# Side-chain swaps at a nanobody interface with a Streptomyces ACT domain

A threonine on an exposed strand sits at the center of the site examined here, with a histidine and an arginine just before it and a glutamate on a nearby strand. The target is an ACT domain-containing protein from Streptomyces, and the binder is a 113-residue nanobody. All structures and outcomes come from computer models, and none is an experimental measurement.

Target sequence: MREATSDEQLHRTLTVTLHHNHGTLCRITAVLNSVGVVALTYATTPGGHATAEILVPGANAARAQAKLRRMVDVTDVT

Starting nanobody: EVQLVESGGGVVQPGGSLRLSCVASRISVSGVSMAWYRQTPGNQRDWLATILISGVLIYADSVKGRFTVSRDNAKNTVYLQMNSLRPEDTALYYCRDLNNGYWGQGTLVTVSS

Here is the predicted structure of the unmutated complex.
């Protein structure tokens, strides 16, 4: 018999709101270098803000969230 | 509490089509990323497709070109259109909220003659 699939084999998505400055996108990708990003969207919005969507393996989602929350430009990760 | 309810499963002949629905409660499908998975007995759940909040679509190679995900925000529903169905597509199909980790209960699809 096989066991049920664990969360580490399943994807999770993080939604990030942030201030957009020079180099912010580069810093996000650098912070996530070890996480195994499956997909990433990044869009600027008026007023110097941005939103990102980051698809990661479920096993890495908590670590990715913690890393992103420590970034000075990041206002929220959900 | 959040609920995801799949429907639209059934028995269909090879080459046929089905559209699955995933109706969400207490969350907006426009505010989260949603995915479809399937599971056969004795196997792990397989990821099939994801729709991101932005509307970006990502498909597993095994279903690319045959399956299409869409979203109707007014009905708070995500769909999986399945075309050119094969016996190996027989499985229990689940939708999942990828931001919060919630699962639906699944809908059974059987492809047989």

Residues are numbered sequentially along each chain, without an antibody numbering scheme. In the starting model, the binder's CDR3 loop lies along target R12 and T13, its CDR2 loop meets target E53, and its framework covers target L10 and H11. Each step makes a pair of swaps in the binder and is compared with the parent sequence, the best design up to that point.

## CDR2 and the base of CDR3

Step 1 is L52V/R96F. Binder L52 in CDR2 only grazes target T13, T41 and E53, while R96 in CDR3 rests against target L10, close to the like charge of target R12. The result is a large predicted loss, with no reliable binding pose. Removing a possible charge repulsion is not enough in this pair, and the cost cannot be assigned to either swap.

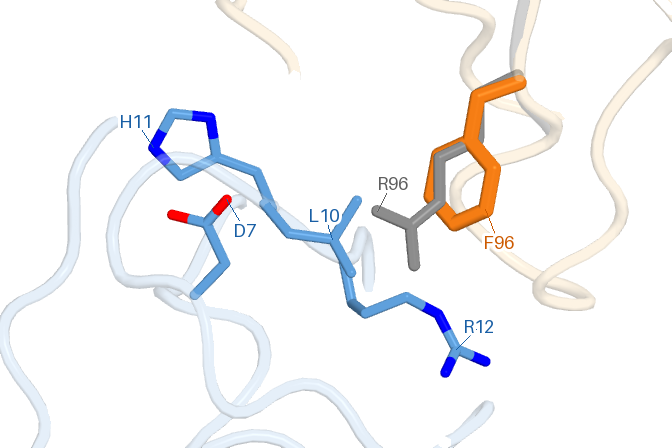
R96F beside target D7, L10, H11 and R12, with the old side chain in gray, the new one in orange and target residues in blue. Only one of the repeated predictions is pictured each time, with dashes for its possible hydrogen bonds; the text follows the consensus of the predictions, so the two can differ.

Step 2, I53Y/R96V, changes the same arginine along with binder I53, whose backbone hydrogen-bonds to target E53. The predicted effect is negative, and the model cannot place the binder with confidence. Valine may be too short to replace the arginine's contact with target L10, or the tyrosine may disturb CDR2.

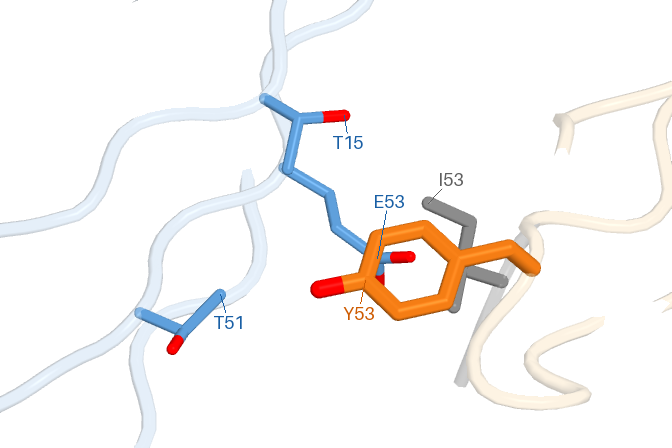
I53Y near target T15, T51 and E53.

In step 3, L52V/S54R, the loosely fitting binder L52 changes together with S54, which hydrogen-bonds to target E53 through both its backbone and its hydroxyl. The pair is strongly disfavored by the calculation and yields no dependable pose. Arginine could in principle pair with the glutamate, but it may be too long to do so from this position. L52V, shared with step 1, is also suspect.

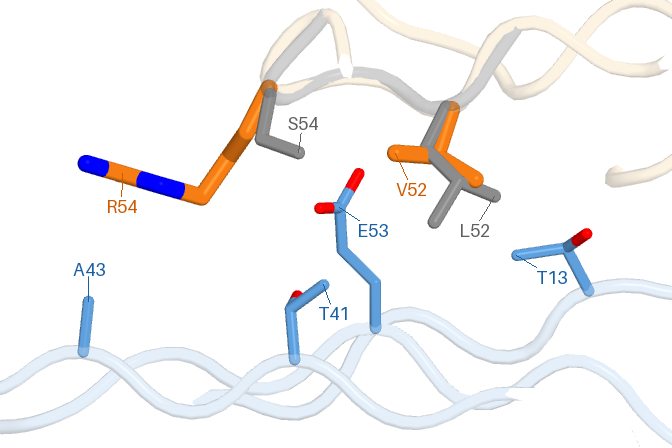
S54R and L52V overlaid on the parent's pose, with target T13, T41, A43 and E53.

## The loops around target T13 and E53

Step 4 makes S33A/L52F. Binder S33 in CDR1 sits against target T13, which L52 just reaches. The modelled interaction is essentially unchanged, and the parent sequence stays. A33 keeps the T13 contact, and the F52 ring spreads over target T13, A39, T41, E53 and L55, while binder L98 loses touch with target H11. Losses may offset the wider packing, but the contacts do not settle this.

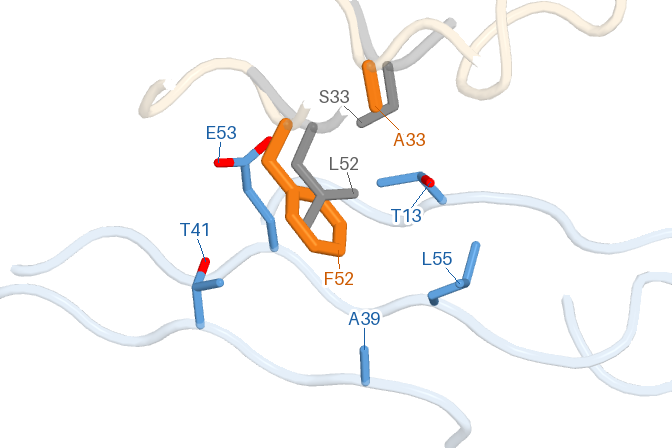
L52F and S33A with target T13, A39, T41, E53 and L55.

Step 5, S33G/S54T, replaces the binder serines that contact target T13 and E53, respectively. The predicted effect is neutral, so neither swap is kept. G33 hardly reaches T13, and T54 preserves the backbone and side-chain bonds to E53. This suggests that position 33 can do without a side chain and that threonine's hydroxyl can stand in for serine's at 54.

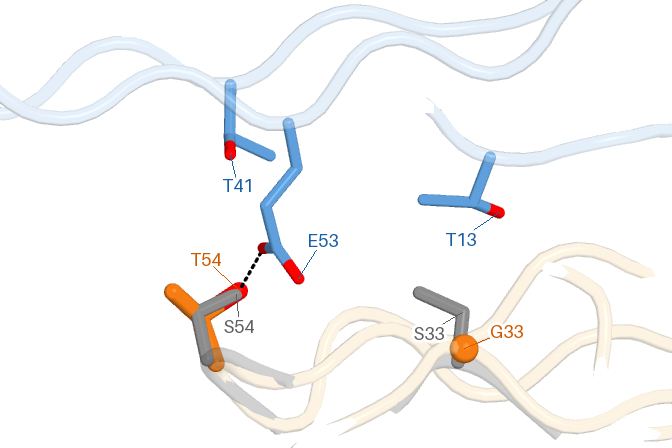
S54T and S33G with target T13, T41 and E53.

Step 6 is L52H/L98W. Unlike the lightly engaged L52, binder L98 in CDR3 lies against target H11 and R12, and its backbone bonds to R12 and to the main chain of T13. The modelled interaction gets much weaker, and no trustworthy pose emerges. Tryptophan may crowd the backbone pairing, although the polar histidine could also be at fault.

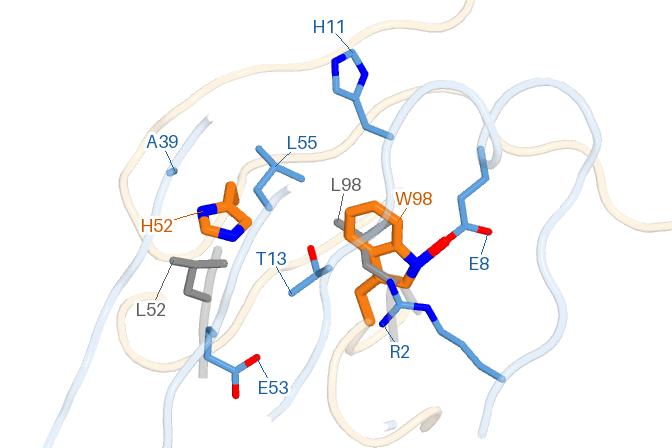
L98W and L52H near target H11, T13, A39, E53 and L55.

Step 7, S33I/L98D, alters binder S33 and L98, both in contact with target T13, the leucine through its backbone. A large predicted loss follows, again without a settled pose. A branched isoleucine may not fit beside T13, and aspartate gives up the leucine's nonpolar surface. This step alone cannot separate the two.

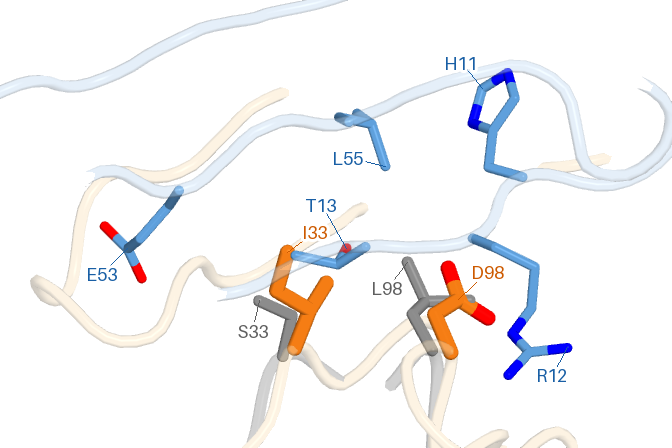
L98D and S33I overlaid on the parent's pose, with target H11, R12, T13, E53 and L55.

Step 8 combines S33D/I53V, at the binder's CDR1 contact with target T13 and its backbone bond to target E53. The predicted effect is strongly negative, and the binder's placement is uncertain. Since I53V is chemically mild, the aspartate is the more likely cause, perhaps through crowding or repulsion from the target's glutamate.

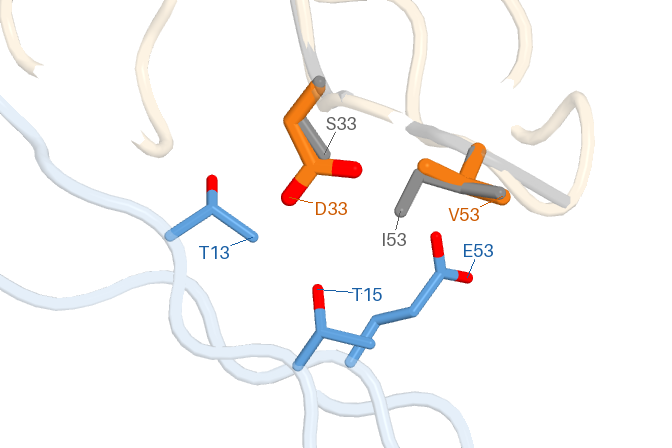
S33D and I53V overlaid on the parent's pose, with target T13, T15 and E53.

## The polar edges of CDR2 and CDR3

Step 9 is S54Y/N99T. Binder S54 bonds to target E53, while N99 in CDR3 touches target T13 and hydrogen-bonds to R12, T15 and the T13 backbone. The calculation strongly disfavors the variant and finds no convincing pose. Both new residues can form hydrogen bonds, but their polar groups probably fall in the wrong places.

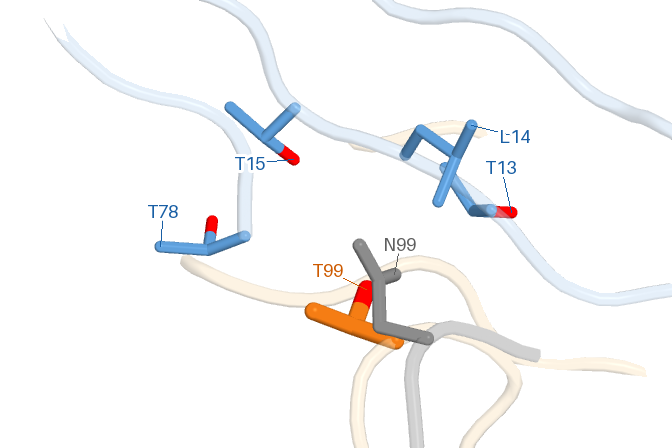
N99T near target T13, L14, T15 and T78.

Step 10, S54G/L98V, trims the binder serine bonded to target E53 and the leucine lying against target H11 and R12. The outcome is a predicted loss, with the pose left unresolved. Glycine cannot supply the hydroxyl bond, and valine's branching close to the backbone may alter how CDR3 meets the strand.

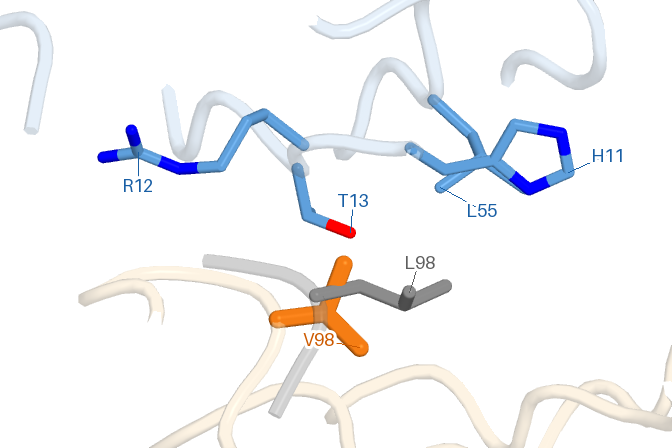
L98V near target H11, R12, T13 and L55.

Step 11 makes I53L/G101R. Binder I53 bonds to target E53 through its backbone, and G101 in CDR3 only brushes target R12. The modelled interaction gets weaker, and no pose is well supported. The new arginine might repel R12 or restrict a loop that relies on glycine's flexibility, though I53L may contribute.

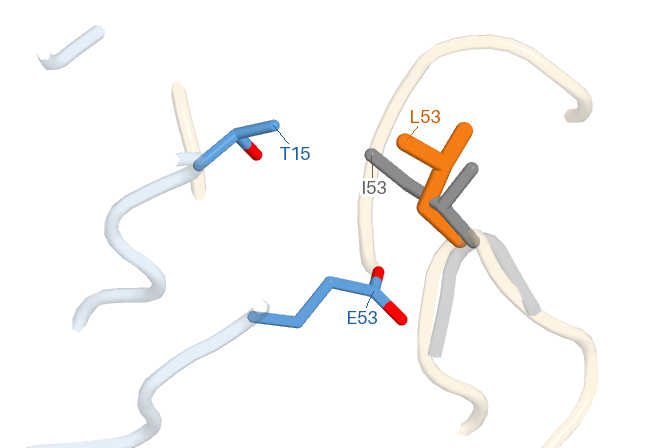
I53L near target T15 and E53.

## The sheet face and the strand at target R12

Step 12 pairs L52F/L98D. Binder L52 grazes target T13, T41 and E53, and L98 combines packing on target H11 and R12 with backbone bonds to R12 and T13. The result is a large predicted gain, and this variant becomes the parent sequence.

F52 covers target T13, A39, T41, E53 and L55, while D98 keeps the backbone bonds and gives up the leucine's packing. Binder S33 gains a hydrogen bond to target T13, and framework Q44 and W47 settle against target Q9 and L55, respectively, although binder N99 no longer packs on T13. The ring plausibly fills space that leucine left open, and the aspartate's charge may offset the neighboring binder R96 and target R12. Neither swap brought a predicted gain when paired with a change at 33, so the benefit appears to depend on context.

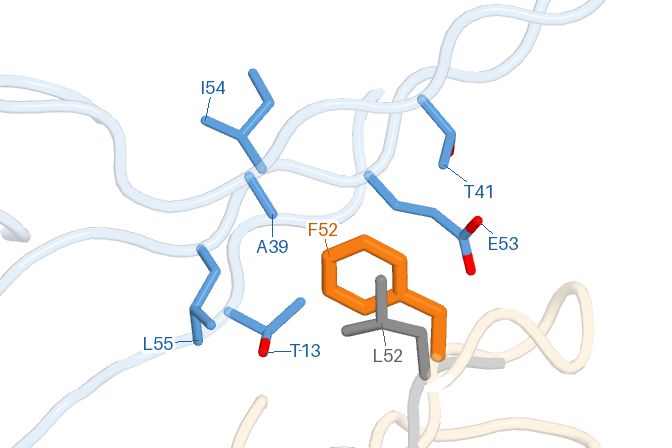
L52F against target T13, A39, T41, E53, I54 and L55.

Step 13, F52L/D98N, replaces the binder ring that spans the sheet face and the aspartate whose backbone bonds to target R12 and T13. The predicted effect is negative. N98 retains those bonds, but L52 packs only on target E53. Binder I53 gains contact with that glutamate, while W47 and I58 lose target L55. Reduced coverage of the sheet is a likely cause, and the missing charge may add to it.

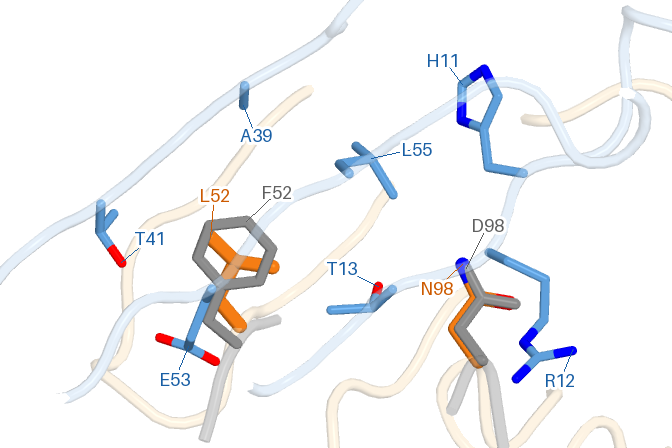
F52L and D98N with target R12, T13, A39, T41, E53 and L55.

Step 14 is S33G/T50N. In the parent sequence, binder S33 touches and hydrogen-bonds to target T13, and T50 in CDR2 rests on target L55. The pair is favored by the calculation, and both swaps are carried forward.

G33 has no steady contact, but N50 now bonds to T13 while still touching L55. Binder D98 adds packing on target R12 and a bond to the T13 backbone, Q44 bonds to the backbone of target T5, and W47 loses target L55. Asparagine seems to take over the serine's role, possibly using the room that glycine frees, but neither swap is tested alone.

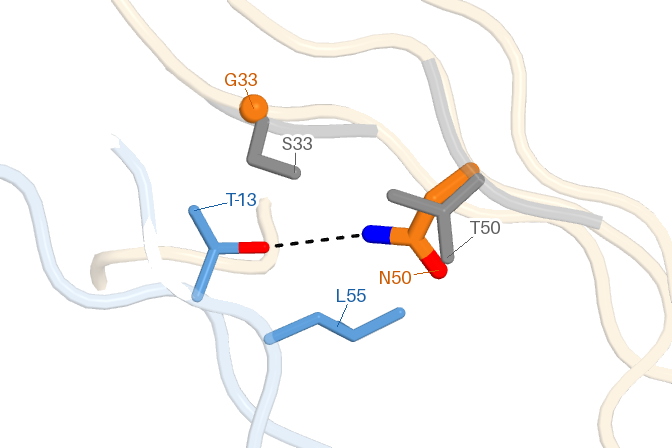
T50N and S33G with target T13 and L55.

## The rim of the interface

Step 15 makes F52W/S54Q. Binder F52 now lies across target T13, A39, T41, E53, I54 and L55, and S54 retains its bonds to E53. The modelled interaction gets far weaker. W52 adds a hydrogen bond to T13 and reaches target L40, but Q54 scarcely touches E53. Binder W47 regains target L55 as N50 loses it, and Q44 loses its bond to target T5. The broken bonds to the glutamate probably outweigh the added ring contact, though tryptophan may itself shift the binder.

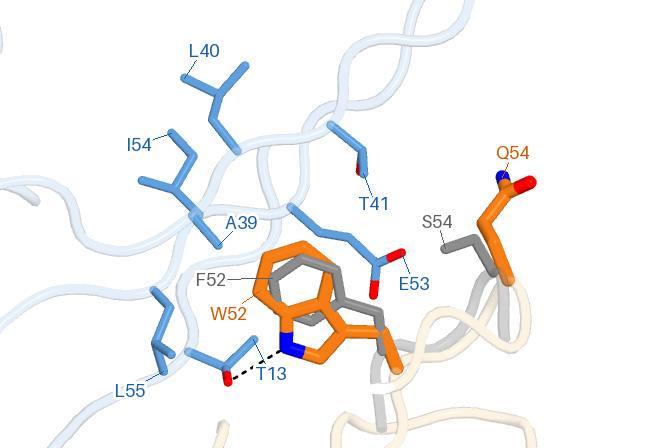
F52W and S54Q with target T13, A39, L40, T41, E53 and L55.

Step 16, I53M/N100P, changes the binder isoleucine whose backbone bonds to target E53 and a CDR3 asparagine that only skims target R12. It gives a predicted loss. M53 keeps the bond and adds packing on E53, while P100 touches target R2 and bonds to R12 through its backbone. However, binder N99 loses its R12 bond and its packing on target T13, and Q44 loses its bond to target T5. Proline may reshape the loop at its neighbor's expense.

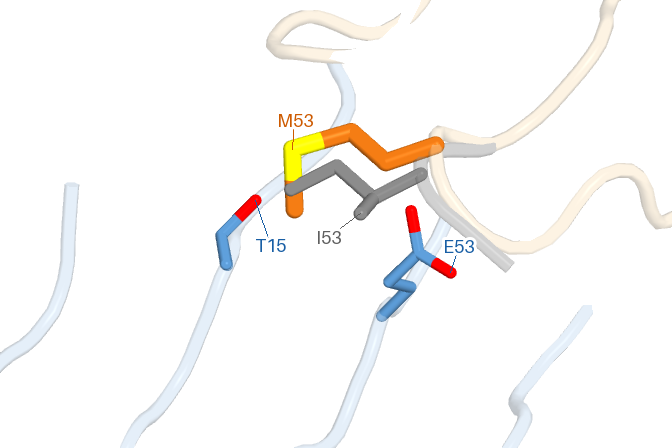
I53M near target T15 and E53.

Step 17 is S54Y/N99Q. Binder S54 bonds to target E53, and N99 links target R12, T13, T15 and T78. The pair is strongly disfavored by the calculation. Y54 packs on target T51 and E53 and keeps the backbone bond, but the side-chain bond is gone. Q99 holds T15 and T78 while losing R12 and T13. Binder D98 also stops packing on T13, and Q44 loses its bond to target T5. Both replacements appear too long for the original hydrogen-bond geometry.

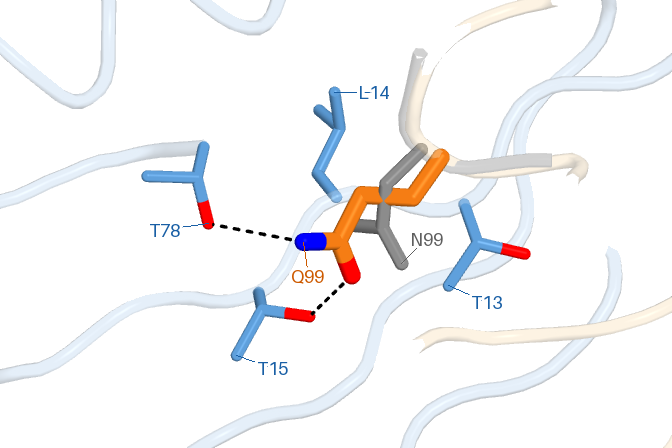
N99Q near target T13, L14, T15 and T78.

Step 18, F52L/S54P, alters the binder's broad contact with the sheet and its bonds to target E53. The predicted effect is strongly negative, with no reliable pose. Proline has neither a backbone NH nor a hydroxyl to offer the glutamate, and leucine covered less of the sheet in step 13, so both swaps plausibly hurt.

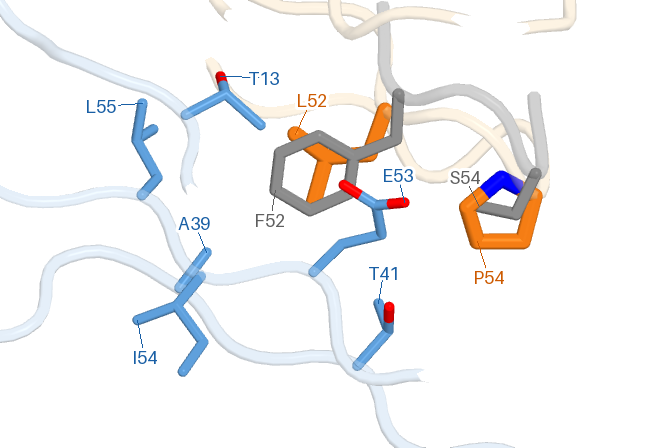
F52L and S54P near target T13, A39, T41, E53, I54 and L55.

Step 19 makes I58F/R96N. Binder I58 in CDR2 touches target A39, and R96 bonds to the backbone of target H11 while lying near target R12. A large predicted loss results. F58 still contacts A39, but N96 loses the H11 bond and hardly reaches R12. The bonds from binder Q44 to target T5, N50 to target T13 and D98 to target R12 also disappear. The arginine may organize this edge despite its charge, although the bulkier F58 could also displace the binder.

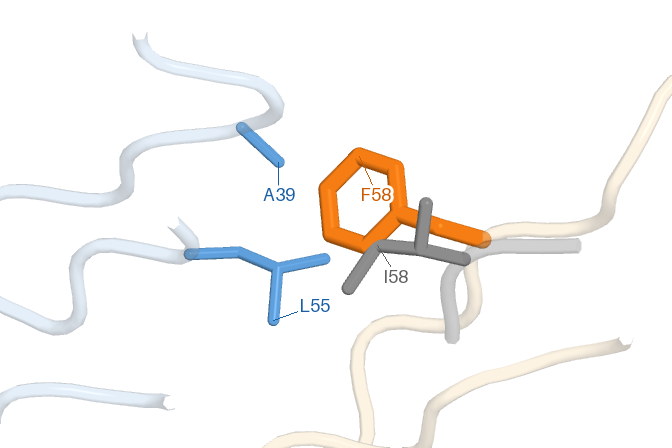
I58F near target A39 and L55.

## What the predictions favor at this site

The best design is the variant from step 14, which carries S33G/T50N/L52F/L98D. It shows a large predicted gain over the start, and its interface is modelled with confidence.

Final nanobody: EVQLVESGGGVVQPGGSLRLSCVASRISVSGVGMAWYRQTPGNQRDWLANIFISGVLIYADSVKGRFTVSRDNAKNTVYLQMNSLRPEDTALYYCRDDNNGYWGQGTLVTVSS

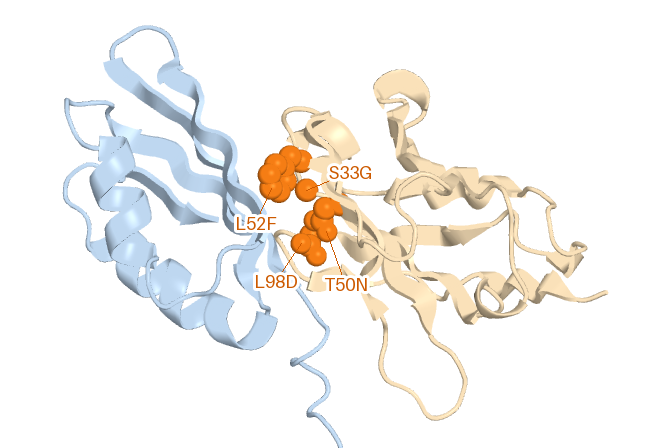
The final complex, with the target in pale blue, the binder in pale orange and the side chains that differ from the start as orange spheres.

The predictions favor a binder that covers the target's sheet and hydrogen-bonds along its edges. Phenylalanine at binder position 52 spans the face from target T13 to L55, and does best together with aspartate at 98, which lies along target R12 and T13. Target T13 is well served by asparagine at binder 50, paired with glycine at 33, and by asparagine at 99, which also reaches target R12, T15 and T78.

Target E53 is best matched by the backbone of binder 53 and 54 and a short hydroxyl side chain, serine or threonine, at 54. Binder R96 is worth retaining for its bond to the target H11 backbone. Framework Y37, Q44, W47 and W103 hold the target's N-terminal stretch through H11, though none of them was varied.

The calculations disfavor pairs that put larger residues at 33, remove the short hydroxyl at 54, or replace I53, R96 or N99. Valine, histidine and tryptophan at 52 also appear only in variants with predicted losses. Because every swap has a partner, these are warnings about combinations. Across them, added packing does not make up for lost hydrogen bonds at the target's R12–T13 strand or at its E53.